# Recognition of an archaeal DUF3303 protein by a nanobody

The target was a DUF3303 domain-containing protein from Archaea, possibly a single domain of it. The binder was a 120-residue nanobody, numbered here sequentially along its chain.

Target: MRIYVYDVKAEHSSNPRRVKFFKELFGYAYKWKNKEGKTLKGQKLGLVDFYGCDRAGDSAILVQDEHAEVFNAFFKKYKDIVKCRVFVVVEEENI

Starting binder: QVQLQESGGGLVQPGGSLRLSCAASGSISSGKPMGWYRQTPGNQRELVATIFNDDSTIYADSLKGRFTISRENAENTVYLQMNSLKPEDTAIYYCKYTEPISRRTVEDYWGQGTQVTVSS

The predicted pose of the binder on its target:
């Protein structure tokens, strides 16, 4: 298990790729109209959904070790706008 | 059950190109992650590329720009276009399909692999 702790760099807070980063990581809700003009709702899944990730905080996710390479590559894809630190979890305790 | 069949591997000279294909069949859902991994002897499988339901892609950093993952309209076949091949690209290439089941529970399905050999 690895924990990824990330933050958007302050100089990139208005960078349009910031929205793309969050959409790819967490997915997004959308609306569309059917042939009859009725508004319908849908959901696109993100990386955390596809790989069964837990949230460990507002900017922290828990990733199973076997999926770490996908997340490593994902955060490297956005390294120009996102800082990320990765920690190998030795043990998870409930208190 | 999910079955994955890779094809398109073979022997190629340095600087050459290959296109790998992976056809998925069985009890699959459209739009789930599909991707390519590779393995050299004595090493773990490493990510090459993954494609998602919105055609967004993730590549291993060292391979960016030489390899392109794509999906056919049917979403059950993925391709890996490999250009400017180097001897270090010699490996068994595996197709992977990922099915999320629940929180912390994911099923990964692997093909049998296809050998790519770049002669030096």
């Amino acid at each position: 298990m690895r924990i990824y702790v990330y933050d958007v760099k302050a100089e990139h807070s208005s960078n349009p790729r910031r929205v793309k980063f969050f959409k790819e990581l967490f997915g997004y809700a959308y609306k569309w109209k059917n042939k009859e003009g009725k508004t319908l709702k849908g959901q696109k899944l993100g990386l955390v959904d596809f790989y069964g990730c837990d949230r460990a905080g507002d900017s922290a996710i828990l990733v199973q070790d076997e999926h770490a390479e996908v997340f490593n590559a994902f955060f490297k894809k956005y390294k120009d706008i996102v800082k990320c630190r990765v920690f190998v979890v030795v043990e998870e305790e409930n208190i | 059950q999910v079955q994955l069949q890779e094809s398109g591997g073979g022997l190629v000279q340095p600087g050459g190109s290959l296109r790998l294909s992976c056809a998925a069949s069985g009890s699959i859902s459209s739009g789930k992650p599909m991707g390519w991994y590779r393995q050299t002897p004595g090493n773990q499988r490493e990510l090459v590329a993954t494609i998602f339901n919105d055609d967004s892609t993730i590549y291993a950093d060292s391979l960016k720009g030489r390899f392109t993952i794509s999906r056919e309209n049917a979403e059950n076949t993925v391709y890996l276009q490999m250009n400017s091949l180097k001897p270090e690209d010699t490996a068994i290439y595996y197709c992977k399909y990922t099915e999320p089941i629940s929180r912390r529970t994911v099923e990964d399905y692997w093909g049998q692999g296809t050998q790519v050999t770049v002669s030096s």

The site was largely helical, with the target's Leu47, Phe50, Tyr51, Val70, Ala73 and Phe74 offering greasy surface amid charged residues such as Asp54, Glu69 and Lys77. All structures and binding outcomes below were computed, not measured. Each mutant was compared with its parent, the best design up to that point.

## 1. P33V+I58T

The P33V+I58T substitutions greatly reduced predicted affinity. In the parent, Pro33 of CDR1 lay against the target's Phe50 and Tyr51, and Ile58 of CDR2 against its Leu47, Ala73 and Phe74. The mutant could not be placed reliably. Removing the proline ring and putting polar threonine on a greasy patch may both have contributed.

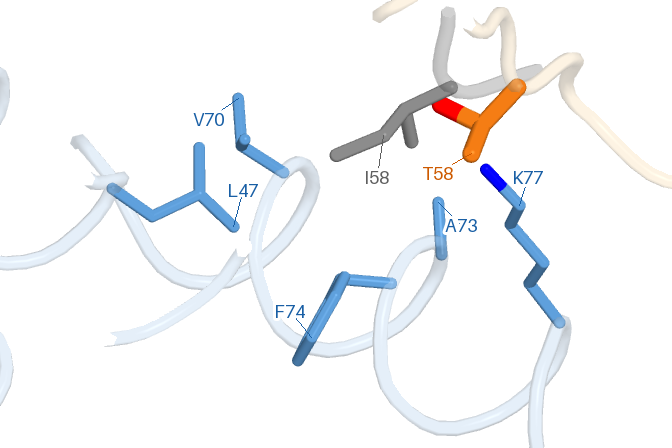
I58T beside target Leu47, Ala73 and Phe74, with the old side chain gray, the new one orange and target residues blue. Dashes in these pictures mark polar contacts in a single prediction; the text counts only contacts that most of the models share.

## 2. P33L+I58L

With P33L+I58L introduced, binding was predicted to weaken sharply. Leu33 retained both aromatic partners, but Leu58 left the target's Leu47 and reached its Val70 and Lys77. The binder shifted, its Thr98 losing target Tyr51 and its Glu46 approaching the like-charged target Glu69. Hydrophobicity without the original shapes was apparently insufficient.

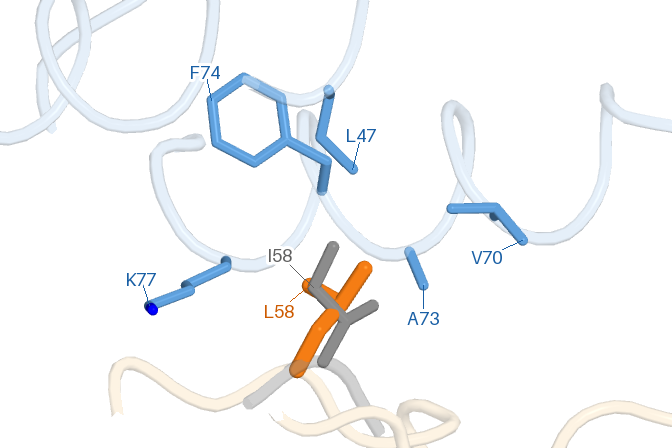
I58L among target Leu47, Val70, Ala73, Phe74 and Lys77.

## 3. K32D+T57V

Introducing K32D+T57V gave tighter modelled binding, and this mutant became the parent. In CDR1, Lys32 had grazed target Leu45, whereas Asp32 grazed Phe50. In CDR2, Val57 kept threonine's backbone hydrogen bond to target Lys77. The gain may have been indirect: binder Phe52 and Ser56 now engaged target Glu24, although Arg103 and Arg104 of CDR3 lost some contacts.

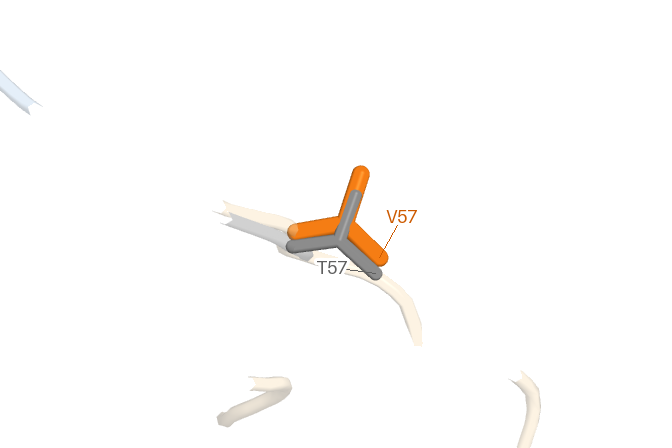
T57V, with no target residue near enough to be drawn.

## 4. P33A+R104H

Predicted binding strength for P33A+R104H seemed far lower than for the parent. Pro33 had rested on the target's aromatic pair, and Arg104 had formed a salt bridge with target Asp54. Alanine offered less surface and histidine little charge, but no dependable pose emerged to distinguish their effects.

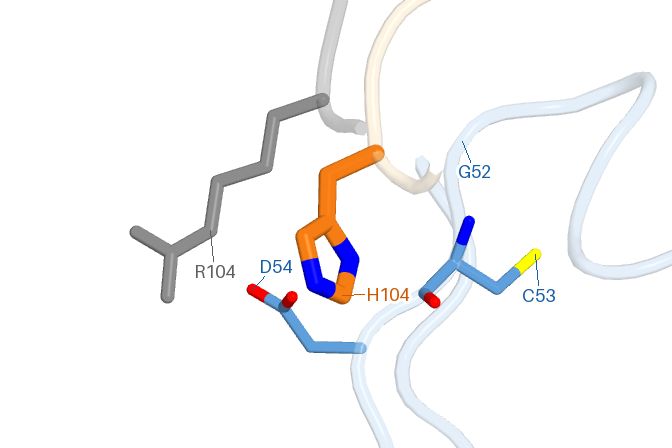
R104H near target Gly52, Cys53 and Asp54.

## 5. D32W+N53Q

According to the model, D32W+N53Q greatly decreased binding. Trp32 gained packing on target Leu45 and Phe50. However, Asn53 of CDR2 had touched the target's Lys44 and Phe50 and hydrogen-bonded to its Leu45 backbone, while Gln53 held no stable contact. The contacts with target Glu24 also vanished. The longer amide probably fitted poorly, or the indole displaced its neighbours.

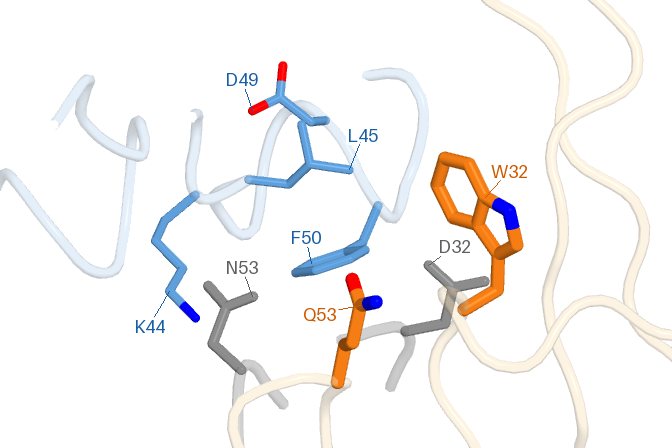
N53Q and D32W near target Lys44, Leu45 and Phe50.

## 6. F52L+R104H

The F52L+R104H substitutions cut predicted affinity sharply. Leu52 in CDR2 kept the target's Leu47 and Phe50 but missed Glu24, which phenylalanine had reached, and binder Ser56 lost its packing there too. His104 replaced the salt bridge to target Asp54 with a hydrogen bond. Either the smaller hydrophobe or the lost charge could have been responsible.

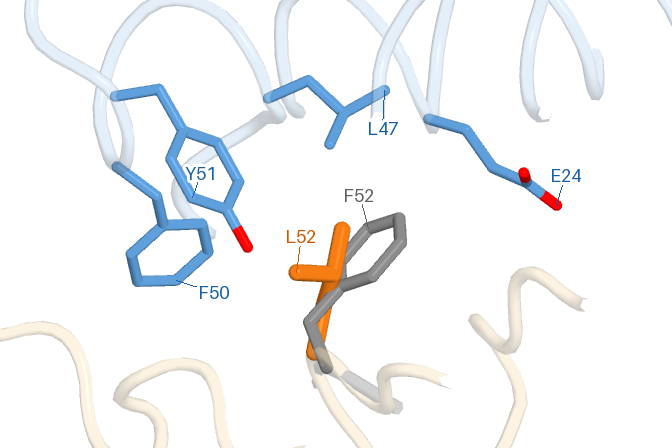
F52L among target Glu24, Leu47, Phe50 and Tyr51.

## 7. G31Y+P33D

With G31Y+P33D in CDR1, binding was expected to weaken greatly, and no convincing complex formed. Gly31 had only brushed target Phe50, so tyrosine may have crowded the loop. Aspartate put a charge where proline had met two aromatic rings, probably at a cost in desolvation.

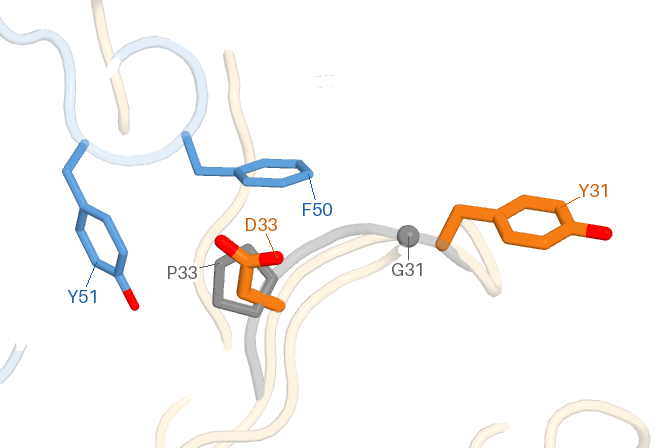
P33D and G31Y laid onto the parent's pose, beside target Phe50 and Tyr51.

## 8. P33A+N53D

Introducing P33A+N53D gave much looser predicted binding, with no trustworthy pose. Alanine trimmed the surface available to target Phe50 and Tyr51. Aspartate matched asparagine's shape but lacked its amide hydrogen donor, which may have mattered at the target's Leu45 backbone.

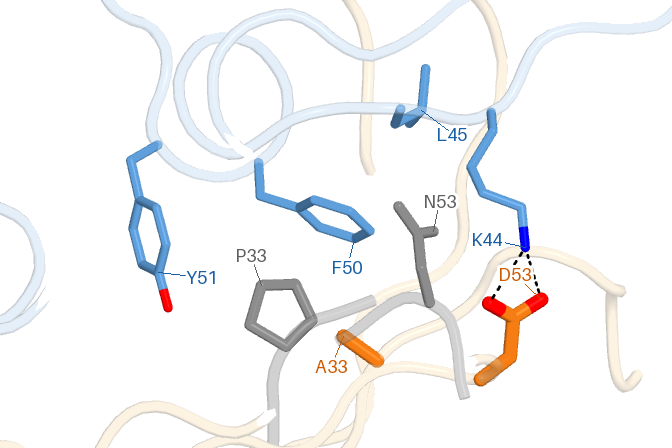
N53D and P33A near target Lys44, Leu45, Phe50 and Tyr51.

## 9. P33V+D108S

Modelled binding for P33V+D108S seemed far weaker than for the parent, and the pose was unresolved. Asp108 of CDR3 had only skimmed target His67. Suspicion therefore fell more on losing Pro33 from the aromatic pair, although that change was not isolated.

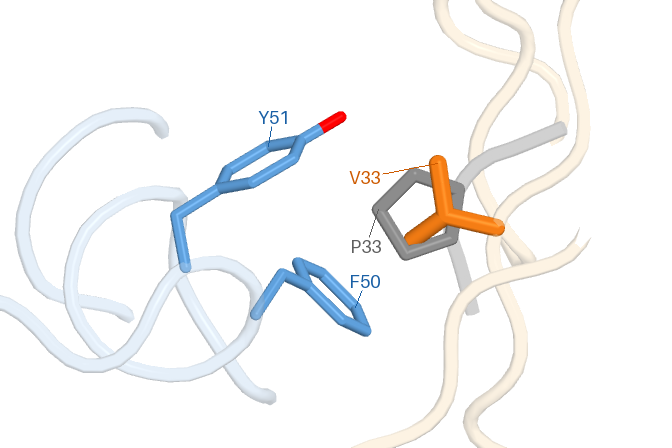
P33V beside target Phe50 and Tyr51.

## 10. T98E+R104L

According to the model, T98E+R104L severely decreased binding and left no reliable pose. Both changes lay in CDR3. Glutamate brought charge where Thr98 had packed on target Tyr51, while leucine could offer no polar partner to target Asp54. Either mismatch might have sufficed.

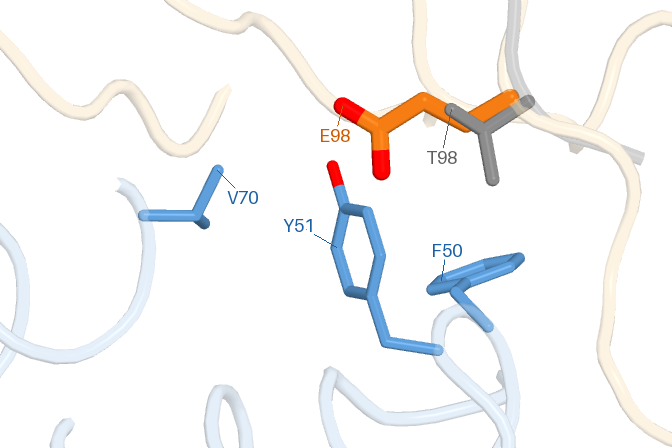
T98E laid onto the parent's pose, near target Phe50, Tyr51 and Val70.

## 11. D32G+R103D

The D32G+R103D substitutions markedly reduced predicted affinity. Gly32, like aspartate, scarcely met target Phe50, and Asp103 lost arginine's slight contact with target Gly52 and Cys53. Elsewhere, binder Asn53 lost its hydrogen bond and Phe50 packing, and Phe52 traded target Glu24 for Tyr51. Added flexibility or charge reversal may thus have acted at a distance.

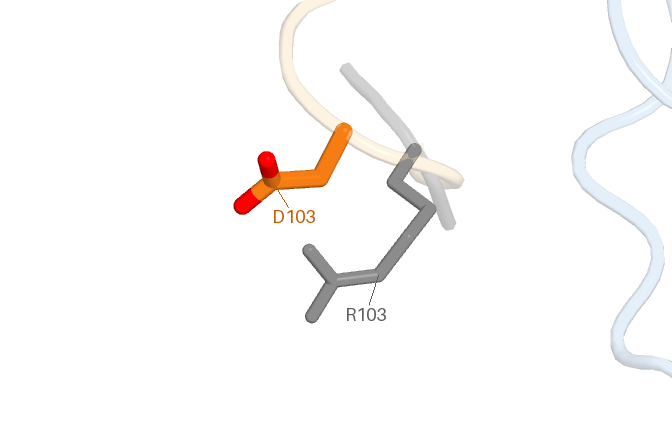
R103D, with no target residue within drawing range.

## 12. G31R+V106L

With G31R+V106L introduced, binding was predicted to fall steeply, and the binder found no secure placement. Val106 of CDR3 had packed against target Tyr51, while Gly31 sat at the edge of Phe50. Both replacements were larger, suggesting crowding around the aromatic pair.

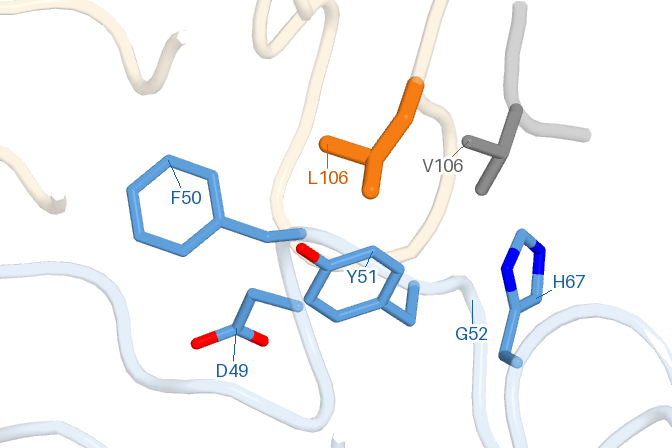
V106L near target Phe50, Tyr51 and His67.

## 13. N53I+Y59F

Introducing N53I+Y59F gave far looser computed binding and no credible pose. Isoleucine's side chain could not reproduce the hydrogen bond from Asn53 to the target's Leu45 backbone. This seemed the likelier cause, since Tyr59 of CDR2 had hardly touched target Ala73.

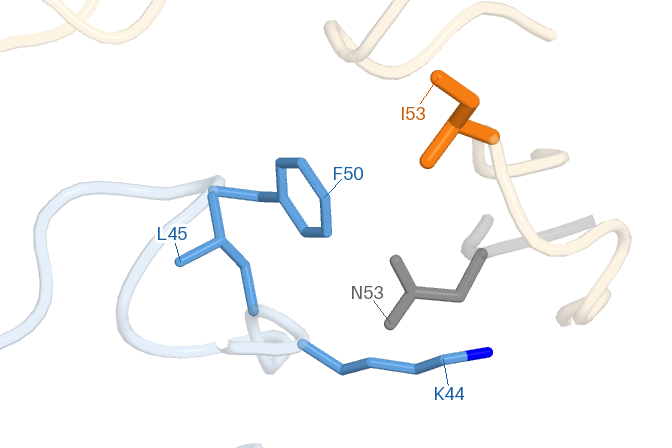
N53I beside target Lys44, Leu45 and Phe50.

## 14. D32N+R104H

Predicted binding strength for D32N+R104H seemed higher than for the parent, which it replaced. Asn32 packed on target Phe50, which aspartate had only grazed, perhaps because a neutral amide sat more easily against the ring. His104 packed on target Asp54 and hydrogen-bonded to it in place of the salt bridge. Histidine was therefore tolerated, pointing to P33A and F52L as the likelier liabilities in mutants 4 and 6.

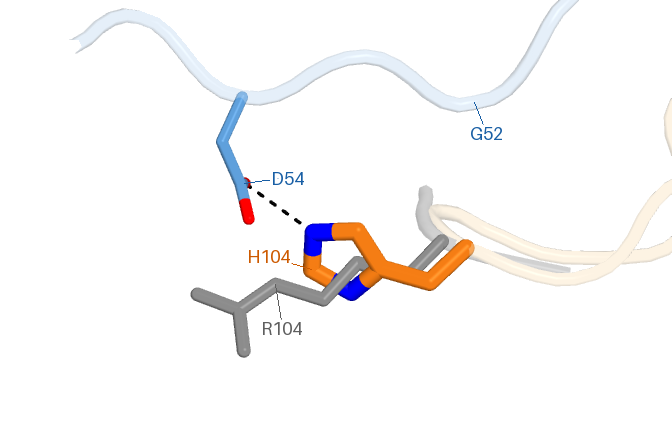
R104H beside target Gly52 and Asp54.

## 15. F52N+V57W

According to the model, F52N+V57W decreased binding. Asn52 lost target Glu24 but kept Leu47 and Phe50 and gained a hydrogen bond to Tyr51. Trp57 preserved the backbone bond to target Lys77. Meanwhile, binder Asn32 left Phe50, and binder Asp54 lost a salt bridge to target Lys44. New polar contacts apparently did not repay these losses.

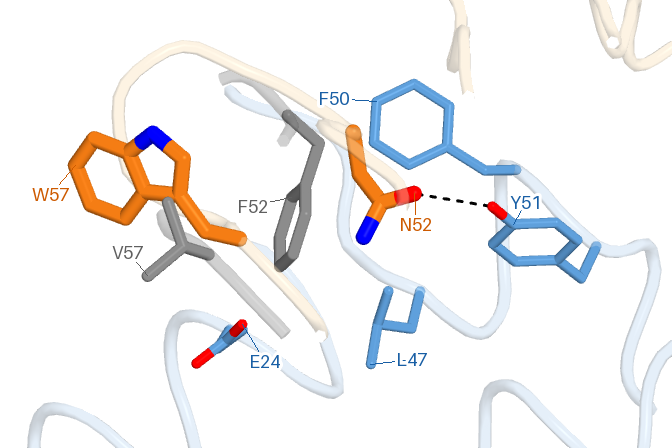
F52N and V57W, shown with target Glu24, Leu47, Phe50 and Tyr51.

## 16. N53W+H104V

The N53W+H104V substitutions strongly reduced predicted affinity. Trp53 lay against target Lys44, giving up the Leu45 hydrogen bond and Phe50 packing, and the binder's salt bridge to Lys44 disappeared. Val104 abandoned target Asp54 and only brushed Gly52. Hydrophobic residues seemed poor substitutes at these two polar anchors.

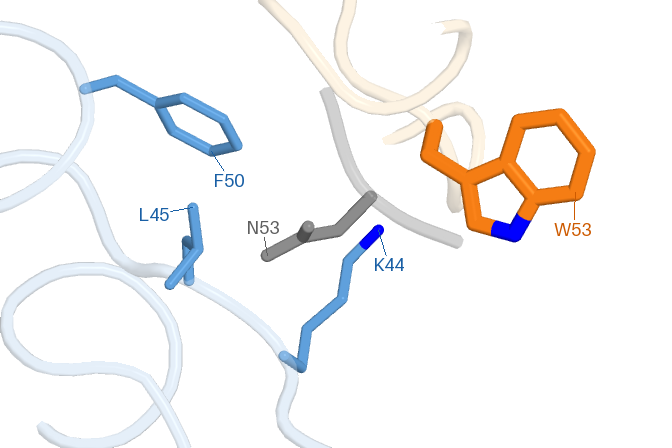
N53W near target Lys44, Leu45 and Phe50.

## 17. F52G+I58E

With F52G+I58E introduced, binding was expected to weaken drastically, and no reliable complex emerged. Glycine removed the ring that had spanned target Glu24, Leu47 and Phe50. Glutamate replaced the isoleucine facing target Leu47, Ala73 and Phe74. Together they probably dismantled CDR2's hydrophobic contact.

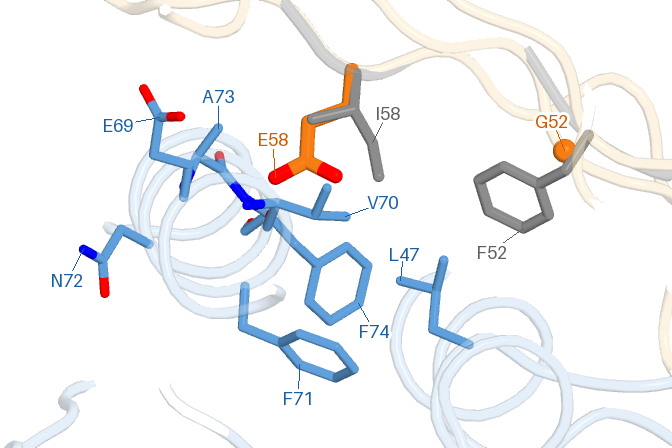
I58E and F52G laid onto the parent's pose, near target Leu47, Ala73 and Phe74.

## 18. F52S+D54E

Introducing F52S+D54E gave looser predicted binding. Of phenylalanine's three target partners, Ser52 retained only Phe50. Binder Asp54 had formed a salt bridge with target Lys44, which Glu54 only skimmed. The unchanged charge suggested that this bridge also depended on geometry.

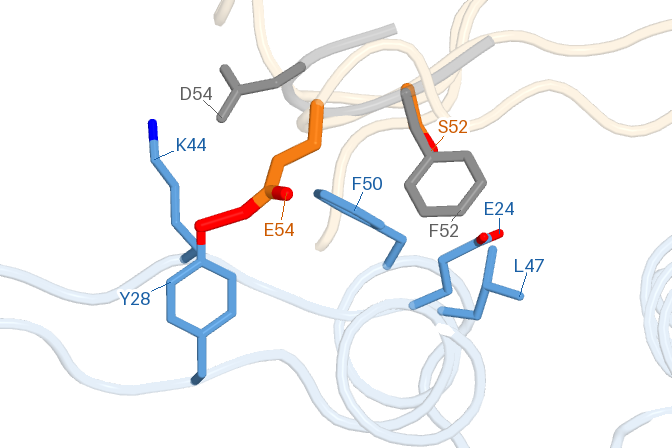
F52S and D54E near target Glu24, Lys44, Leu47 and Phe50.

## The resulting design

Mutant 14 was the best overall, carrying K32N+T57V+R104H relative to the start. Its predicted binding was far better than the starting binder's, and its interface was modelled with confidence.

Final binder: QVQLQESGGGLVQPGGSLRLSCAASGSISSGNPMGWYRQTPGNQRELVATIFNDDSVIYADSLKGRFTISRENAENTVYLQMNSLKPEDTAIYYCKYTEPISRHTVEDYWGQGTQVTVSS

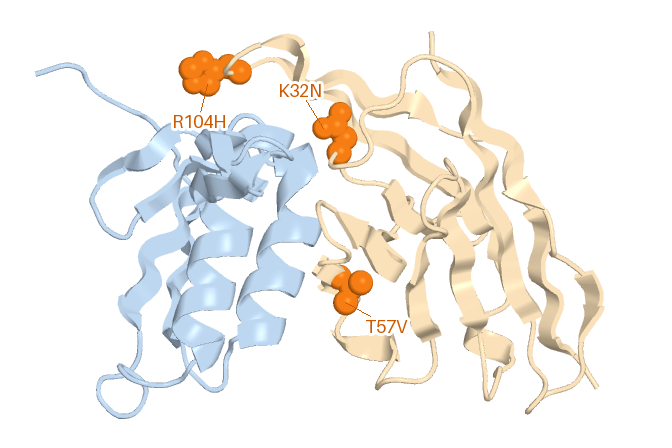
The final complex, with the target pale blue, the binder pale orange and side chains differing from the start as orange spheres.

## What the target favored

Because changes came in pairs, individual preferences remain inferences. The predictions favored close packing around the target's Phe50 and Tyr51, supplied by binder Asn32, Pro33, Thr98, Pro100 and Val106. They also favored aromatic Phe52 and branched Ile58 over the target's Leu47 and its neighbours. Every mutant that replaced Pro33, Phe52, Asn53 or Ile58 fared worse, even with similar side chains.

Around this core, the predictions favored well-fitted polar groups: binder Asn53 at the target's Leu45 backbone, binder Asp54 at Lys44, Ser56 at Glu24, and histidine or arginine at position 104 facing target Asp54. Binder Leu47 and Val57 added backbone hydrogen bonds to target Glu69 and Lys77. The changes to avoid were charge on the hydrophobic patches, bulk at binder position 31, a smaller side chain at 52, and greasy residues at 53 or 104.